Q: The target is the bacterial enamine deaminase RidA: MTGAALLFVAVASQAVAQDAGGYEKQSYNYSEWAKGRFSEVVTVKNPGRLLFLGGIGAEDEATTSGGAIKHVGDFGAQCRYAWDKIKRILEKQGGTLNDVIKATTFVTDIRSFPEAGKCRGEVFAGSTQPAGTFVAVSQLAWPGMMIEVDVIAATAK
The starting minibinder is: GRGPVVYRLPFMVFKDDEDVYRVMRPAYRQYLRDRLAQAGIELSEEEFEREFEREFEEWWEDWLRRQ

Predicted structure:
Amino acid sequence: MTGAALLFVAVASQAVAQDAGGYEKQSYNYSEWAKGRFSEVVTVKNPGRLLFLGGIGAEDEATTSGGAIKHVGDFGAQCRYAWDKIKRILEKQGGTLNDVIKATTFVTDIRSFPEAGKCRGEVFAGSTQPAGTFVAVSQLAWPGMMIEVDVIAATAK
Amino acid sequence: GRGPVVYRLPFMVFKDDEDVYRVMRPAYRQYLRDRLAQAGIELSEEEFEREFEREFEEWWEDWLRRQ
């Protein structure tokens, strides 16, 4: 009945939930500490497309080399720029940030974790957090890169 | 020094500043131990705790200022 009511919101109102598309995304947290922070599991039924983004940091889009990093020394600005690029890439593919199902975040300094968390919290404000991995490593691809994000998304079509 | 050091936290969103403090304090402690070991610096436990308290509180004050 409840699942039928979710499907049936479309059935009772518009019959959309009974559409043969069947796309469904759900998230679960089994640990109390994880609730509100990220999804321990995201399940996806019947996606139209899976999108695998390459790792994205603060690479300056205006250059041809990829090694010119914007906002060197400013973690928050690098984080916001990286996610802005991710958002725009998803939009070019017909998706949105709500379509992100997993994000792996690499940083070069564990002390940046809270700022990364703040940045990501703003990115997904009002939305279910994707599944996530967060790792601090010694170096990333380019000198000056403080953050790199590896995104997987799923869209209905 | 030692080989590469990798830290993994399963988190992303912090609920408030108290949450940041609670999560980051033990993480910072381990970070300092690893940094000292990689630099070949040996401290007594008493010296280590004193350095940890000083560095962590400085980091914490900076975090609060940037909020």
């Amino acid at each position: 009945m409840t699942g039928a009511a979710l499907l049936f919101v479309a059935v009772a109102s518009q019959a959309v939930a009974q559409d043969a598309g069947g796309y469904e995304k759900q998230s679960y947290n089994y640990s109390e500490w994880a609730k509100g922070r990220f999804s321990e599991v995201v399940t996806v039924k019947n996606p139209g497309r899976l999108l695998f983004l390459g790792g994205i940091g603060a690479e300056d889009e205006a250059t041809t080399s990829g090694g010119a990093i914007k906002h060197v020394g400013d973690f928050g600005a690098q984080c916001r720029y990286a996610w802005d690029k991710i958002k725009r890439i998803l939009e070019k593919q017909g998706g949105t940030l709500n379509d992100v199902i997993k994000a792996t975040t690499f940083v070069t300094d564990i002390r940046s974790f809270p700022e990364a968390g703040k940045c990501r919290g703003e990115v997904f404000a009002g939305s279910t957090q994707p599944a996530g991995t967060f790792v601090a490593v010694s170096q990333l691809a380019w000198p000056g890169m403080m953050i790199e994000v590896d995104v997987i998304a799923a869209t209905a079509k | 020094g030692r080989g590469p050091v990798v830290y993994r936290l399963p988190f992303m969103v912090f609920k408030d500043d108290e949450d940041v403090y609670r999560v980051m304090r033990p993480a910072y402690r381990q970070y300092l131990r690893d940094r000292l070991a990689q630099a070949g610096i040996e401290l007594s436990e008493e010296e280590f705790e004193r350095e940890f308290e000083r560095e962590f509180e400085e980091w914490w004050e900076d975090w609060l200022r940037r909020q």

A: All structures and outcomes here are computed predictions, with no binding measurements behind them.

Q: Is the mutation Y28W predicted to enhance affinity, reduce it or leave it unchanged?

A: It is predicted to reduce affinity, so the starting design remains the reference. Binder Tyr28 lies against target Arg111 and hydrogen-bonds to it. The tryptophan variant cannot be placed reliably, so blaming the missing hydroxyl is tentative.

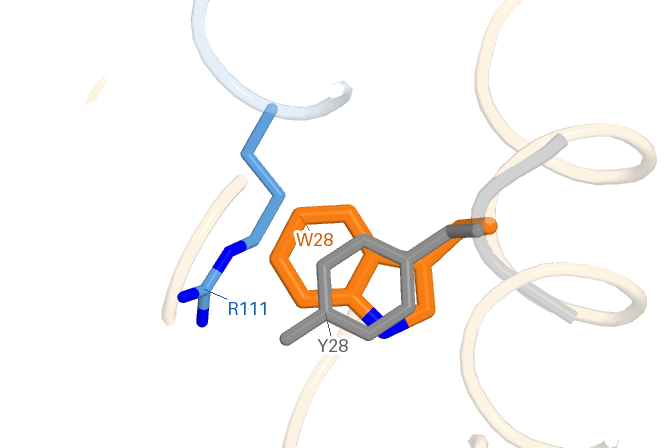
Y28W beside target Arg111, with the old side chain gray, the new one orange and target residues blue. Dashes in these pictures mark polar contacts in a single prediction; the text goes by what most predictions agree on, which may be fewer bonds.

Q: Is Q67F likely to gain or lose affinity?

A: Neither; predicted affinity holds, and Gln67 stays. A hydrogen bond to target Lys118 gives way to packing against Glu115 and Lys118, apparently an even trade.

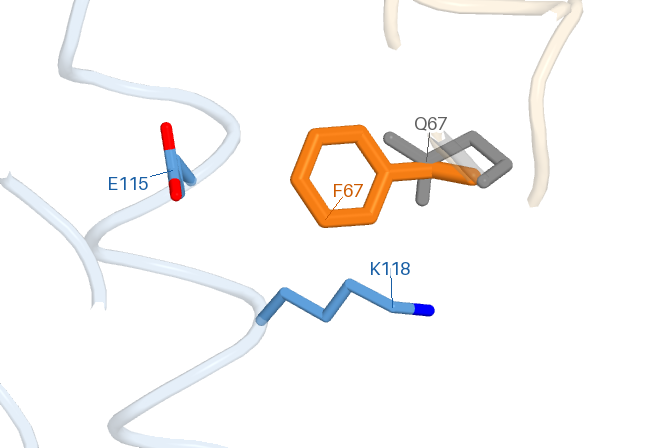
Q67F with target Glu115 and Lys118.

Q: True or false: Y31F is predicted to bind less tightly than the reference.

A: False; modelled binding is roughly equal, and Tyr31 stays. Phenylalanine loses the hydrogen bond to target Arg111 but still rests on Ile110 and Arg111, suggesting this hydroxyl is dispensable.

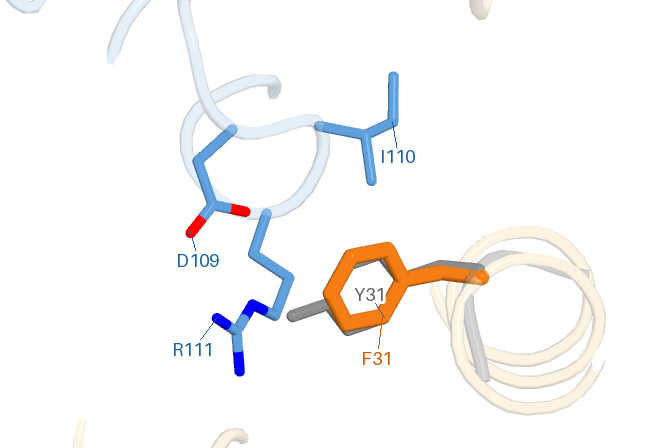
Y31F with target Asp109, Ile110 and Arg111.

Q: How would you categorise the predicted effect of F11D?

A: Affinity-enhancing in the model, making this the new reference. Phenylalanine leans on target Arg37, whereas aspartate forms a salt bridge with Arg120, hydrogen-bonds to Thr105 and nestles against Gly132, Thr133 and Phe134. Its backbone also bonds to Arg120 and Gly132. Nearby, binder Met12 leaves target Arg120 and Phe134 for Arg37. A small acid seems to anchor the loop by satisfying polar groups that a phenyl ring cannot.

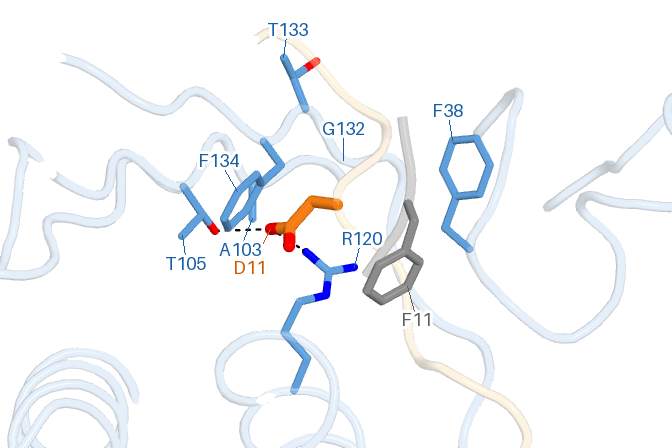
F11D with target Thr105, Arg120, Gly132, Thr133 and Phe134.

Q: Should we expect K15E to gain or lose affinity?

A: Affinity is expected to hold, so Lys15 stays. Glutamate replaces a like-charge pairing with target Arg37 by a salt bridge. The contacts do not explain why this brings no benefit.

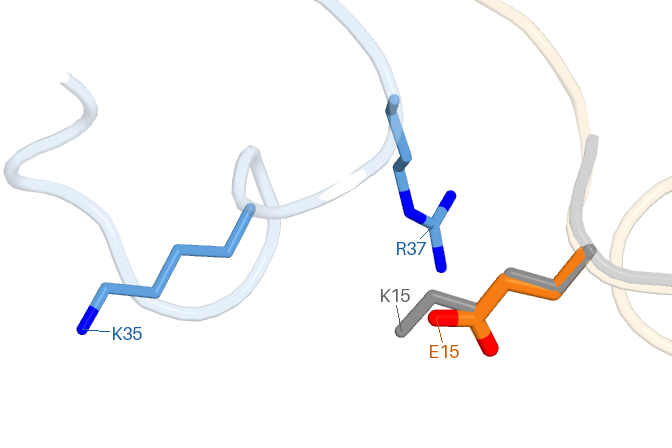
K15E with target Lys35 and Arg37.

Q: True or false: V20A weakens predicted binding.

A: True, it is modelled as binding less tightly. Val20, in the binder's first helix, sits against target Pro114. Alanine hardly reaches that ring, probably sacrificing useful hydrophobic contact.

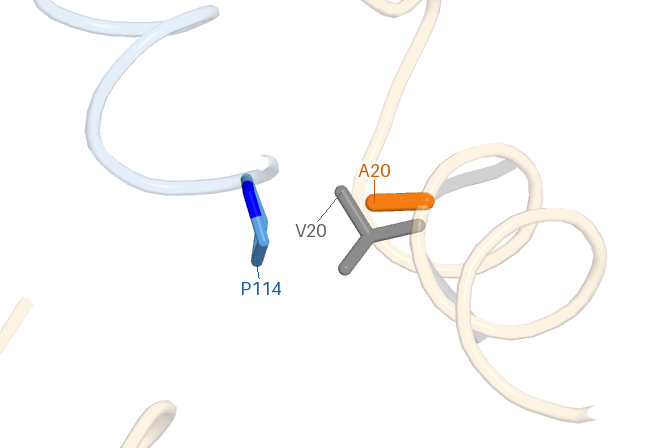
V20A with target Pro114.

Q: Is R8V computed to be enhancing, reducing or neutral?

A: It enhances computed affinity and joins F11D in the reference. Arg8, on the binder's strand, lies against target Val135, while valine only grazes Thr133, Phe134 and Val135. Contacts do not account for the gain, though valine's preference for strands might.

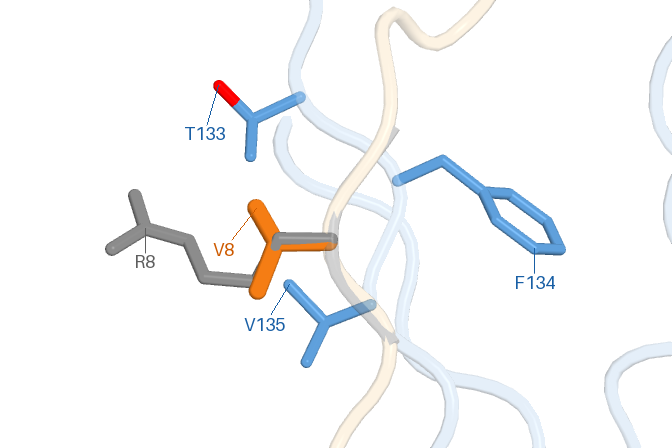
R8V with target Thr133, Phe134 and Val135.

Q: Is V6I likely to gain or lose affinity?

A: Neither, by the prediction, so Val6 stays. Both side chains merely brush target Val135 and Ala136, and a new contact between binder Val8 and target Val135 makes no evident difference.

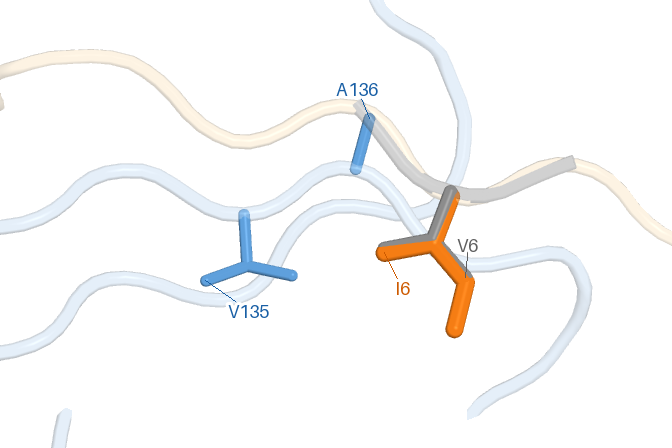
V6I with target Val135 and Ala136.

Q: True or false: W63K is expected to bind less tightly than the reference.

A: True, predicted binding weakens. Trp63, in the binder's second helix, covers target Pro114 and Glu115. Lysine keeps only the Pro114 contact, and binder Arg66 loses its salt bridge to Glu115. A flexible cation seems a poor substitute for the broad ring.

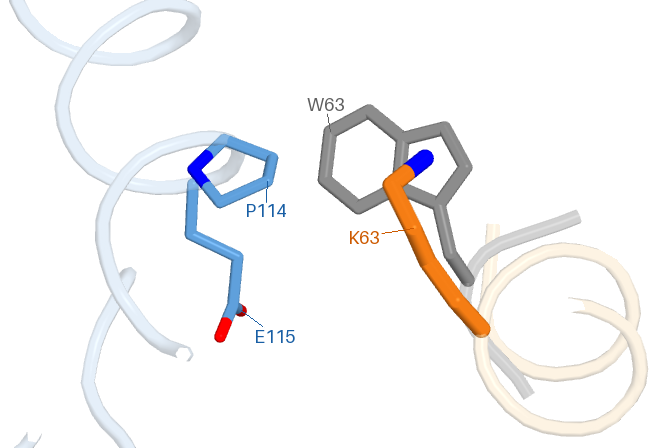
W63K with target Pro114 and Glu115.

Q: Which category does the prediction give D19R?

A: Strongly affinity-reducing in the model. Asp19, in the binder's first helix, forms a salt bridge with target Arg37. Arginine puts a positive charge there instead, and contacts shift along the binder's neighbouring loop. Exchanging attraction for repulsion is the likely cost.

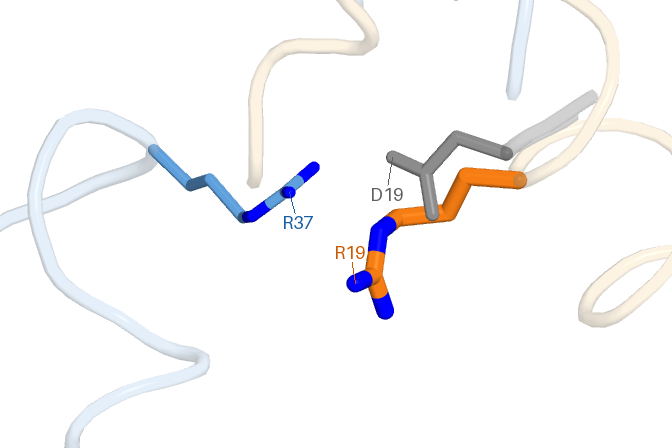
D19R with target Arg37.

Q: Would L9A be expected to gain or lose affinity?

A: It is expected to gain, and the reference becomes R8V/L9A/F11D. Alanine gives up leucine's contact with target Ile110 but still meets Phe113 and Phe134, keeping the backbone hydrogen bond to Phe134. Binder Pro10 also leaves target Trp33. Perhaps a smaller side chain lets the two strands pair more comfortably.

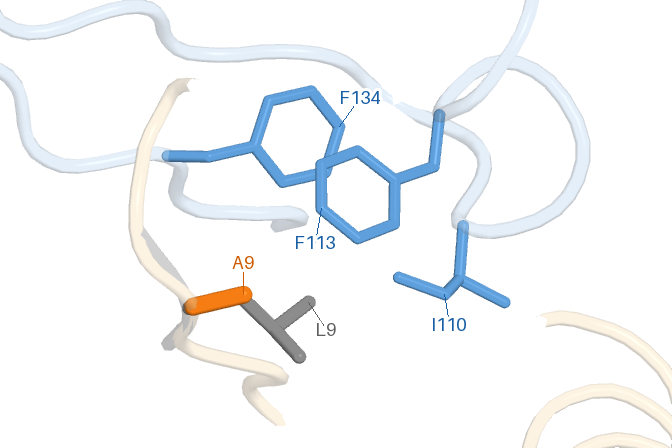
L9A with target Ile110, Phe113 and Phe134.

Q: True or false: D19V loosens modelled binding.

A: True, and the predicted loss is large. Valine touches target Arg37 but cannot form aspartate's salt bridge, and binder Tyr7 loses its packing against target Ala136. Since neutral and positive replacements both fare badly, the acid itself appears important.

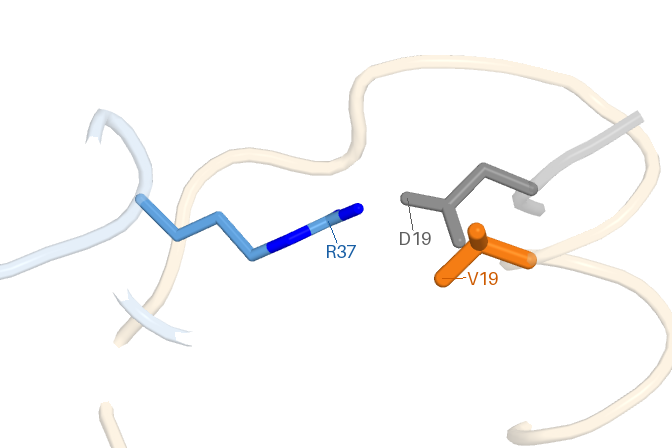
D19V with target Arg37.

Q: Does A9E enhance, reduce or preserve predicted affinity?

A: It reduces predicted affinity. Glutamate retains alanine's contacts with target Phe113 and Phe134, including the backbone bond, but a larger, charged group probably suits those nonpolar neighbours poorly.

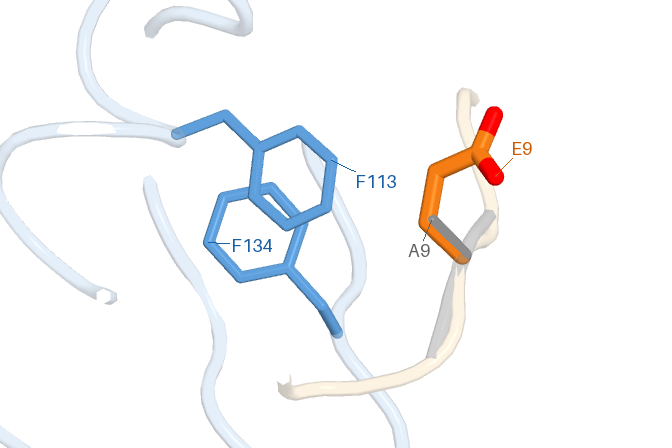
A9E with target Phe113 and Phe134.

Q: Is a gain or a loss likely for A9I?

A: A loss of affinity is predicted. Isoleucine keeps the same partners, while binder Val8 and Pro10 gain contacts with target Val135 and Trp33, respectively. Leucine, glutamate and isoleucine all trail alanine, which suggests limited room.

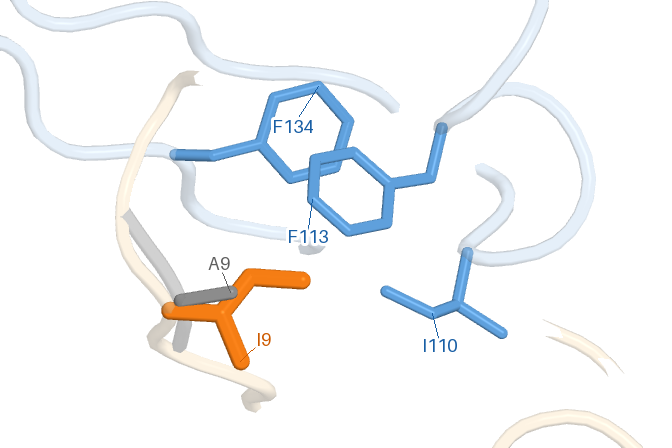
A9I with target Ile110, Phe113 and Phe134.

Q: True or false: P10I is predicted to bind less tightly than the reference.

A: True, far less tightly in the model. Binder Pro10 rests on target Phe38, and isoleucine reaches both Phe38 and Trp33, so lost contact is no explanation. Proline may hold the backbone in a shape that positions binder Asp11.

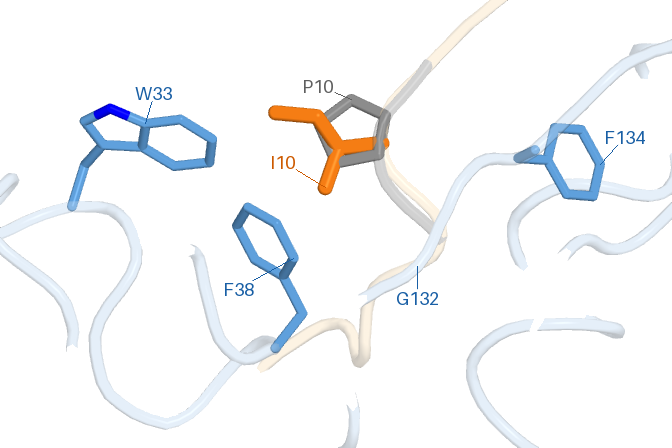
P10I with target Trp33, Phe38, Gly132 and Phe134.

Q: How does the prediction categorise V13I?

A: As affinity-reducing in the model. Isoleucine preserves valine's packing and backbone bond with target Arg37 and adds contacts with Gly36 and Arg120. Contacts shift along the binder's strand too, with Ala9 no longer packed against target Phe134. The extra bulk may unsettle the fit.

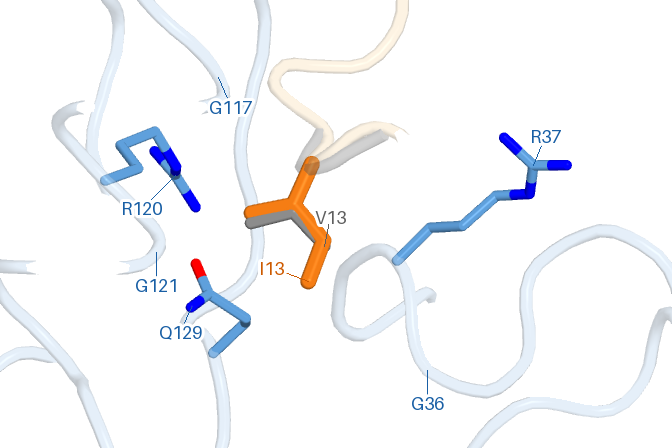
V13I with target Gly36, Arg37 and Arg120.

Q: Is D11K likely to gain or lose affinity?

A: It is predicted to lose a great deal. The lysine variant has no dependable modelled arrangement, so its contacts are unknown. It presumably breaks aspartate's polar network and brings a positive charge toward target Arg120.

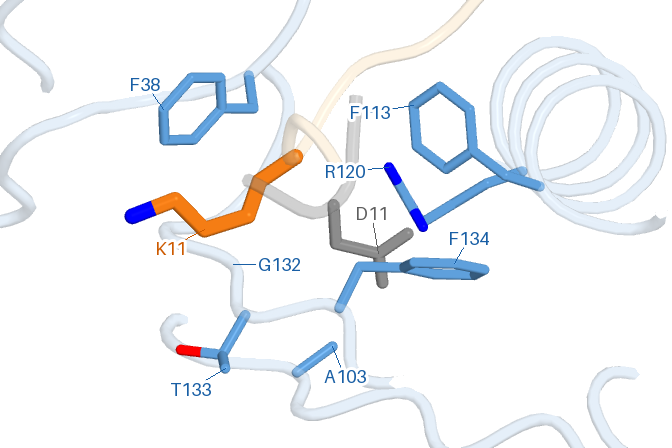
D11K with target Arg120, Gly132, Thr133 and Phe134.

Q: True or false: W63Y weakens computed binding.

A: True, computed binding is weaker. Tyrosine keeps tryptophan's contact with target Pro114 but misses Glu115, as lysine does in the earlier trial. Spanning both seems to take the larger ring system.

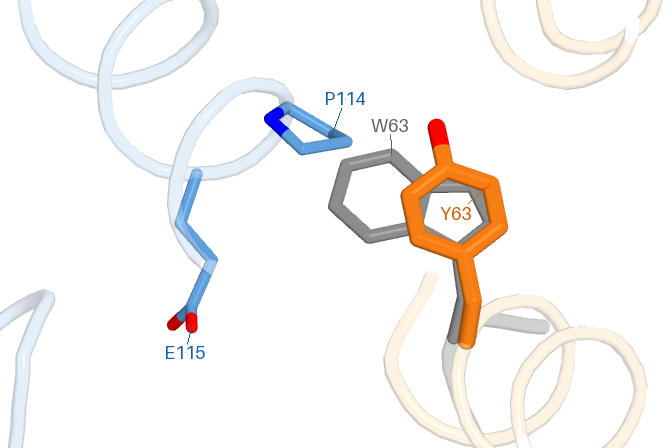
W63Y with target Pro114 and Glu115.

Q: Which design comes out best overall?

A: R8V/L9A/F11D, which is predicted to bind far better than the start and has a confidently modelled interface: GRGPVVYVAPDMVFKDDEDVYRVMRPAYRQYLRDRLAQAGIELSEEEFEREFEREFEEWWEDWLRRQ

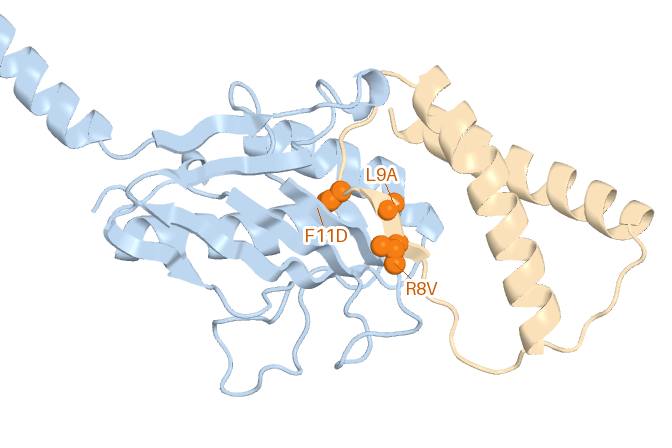
The whole final complex, with the target pale blue, the binder pale orange and the side chains of R8V/L9A/F11D as orange spheres.

Q: What does this target want from a binder?

A: The predictions favor a binder strand whose backbone pairs with target Phe134 and Ala136, carrying valine at position 8, a small alanine at 9 and proline at 10. They also favor two binder acids: Asp11 for target Arg120 and Thr105, and Asp19 for target Arg37. Along the target's helix, they prefer binder Val20 and Trp63 against Pro114, and binder Tyr28 against Arg111. Binder positions 6, 15, 31 and 67 tolerate the mutations tried.

The predictions argue most strongly against replacing either acid or Pro10. They also discourage extra bulk at binder positions 9, 13 and 28, and smaller side chains at 20 and 63. Added contacts alone are a poor guide, since several variants gain them and still fare worse.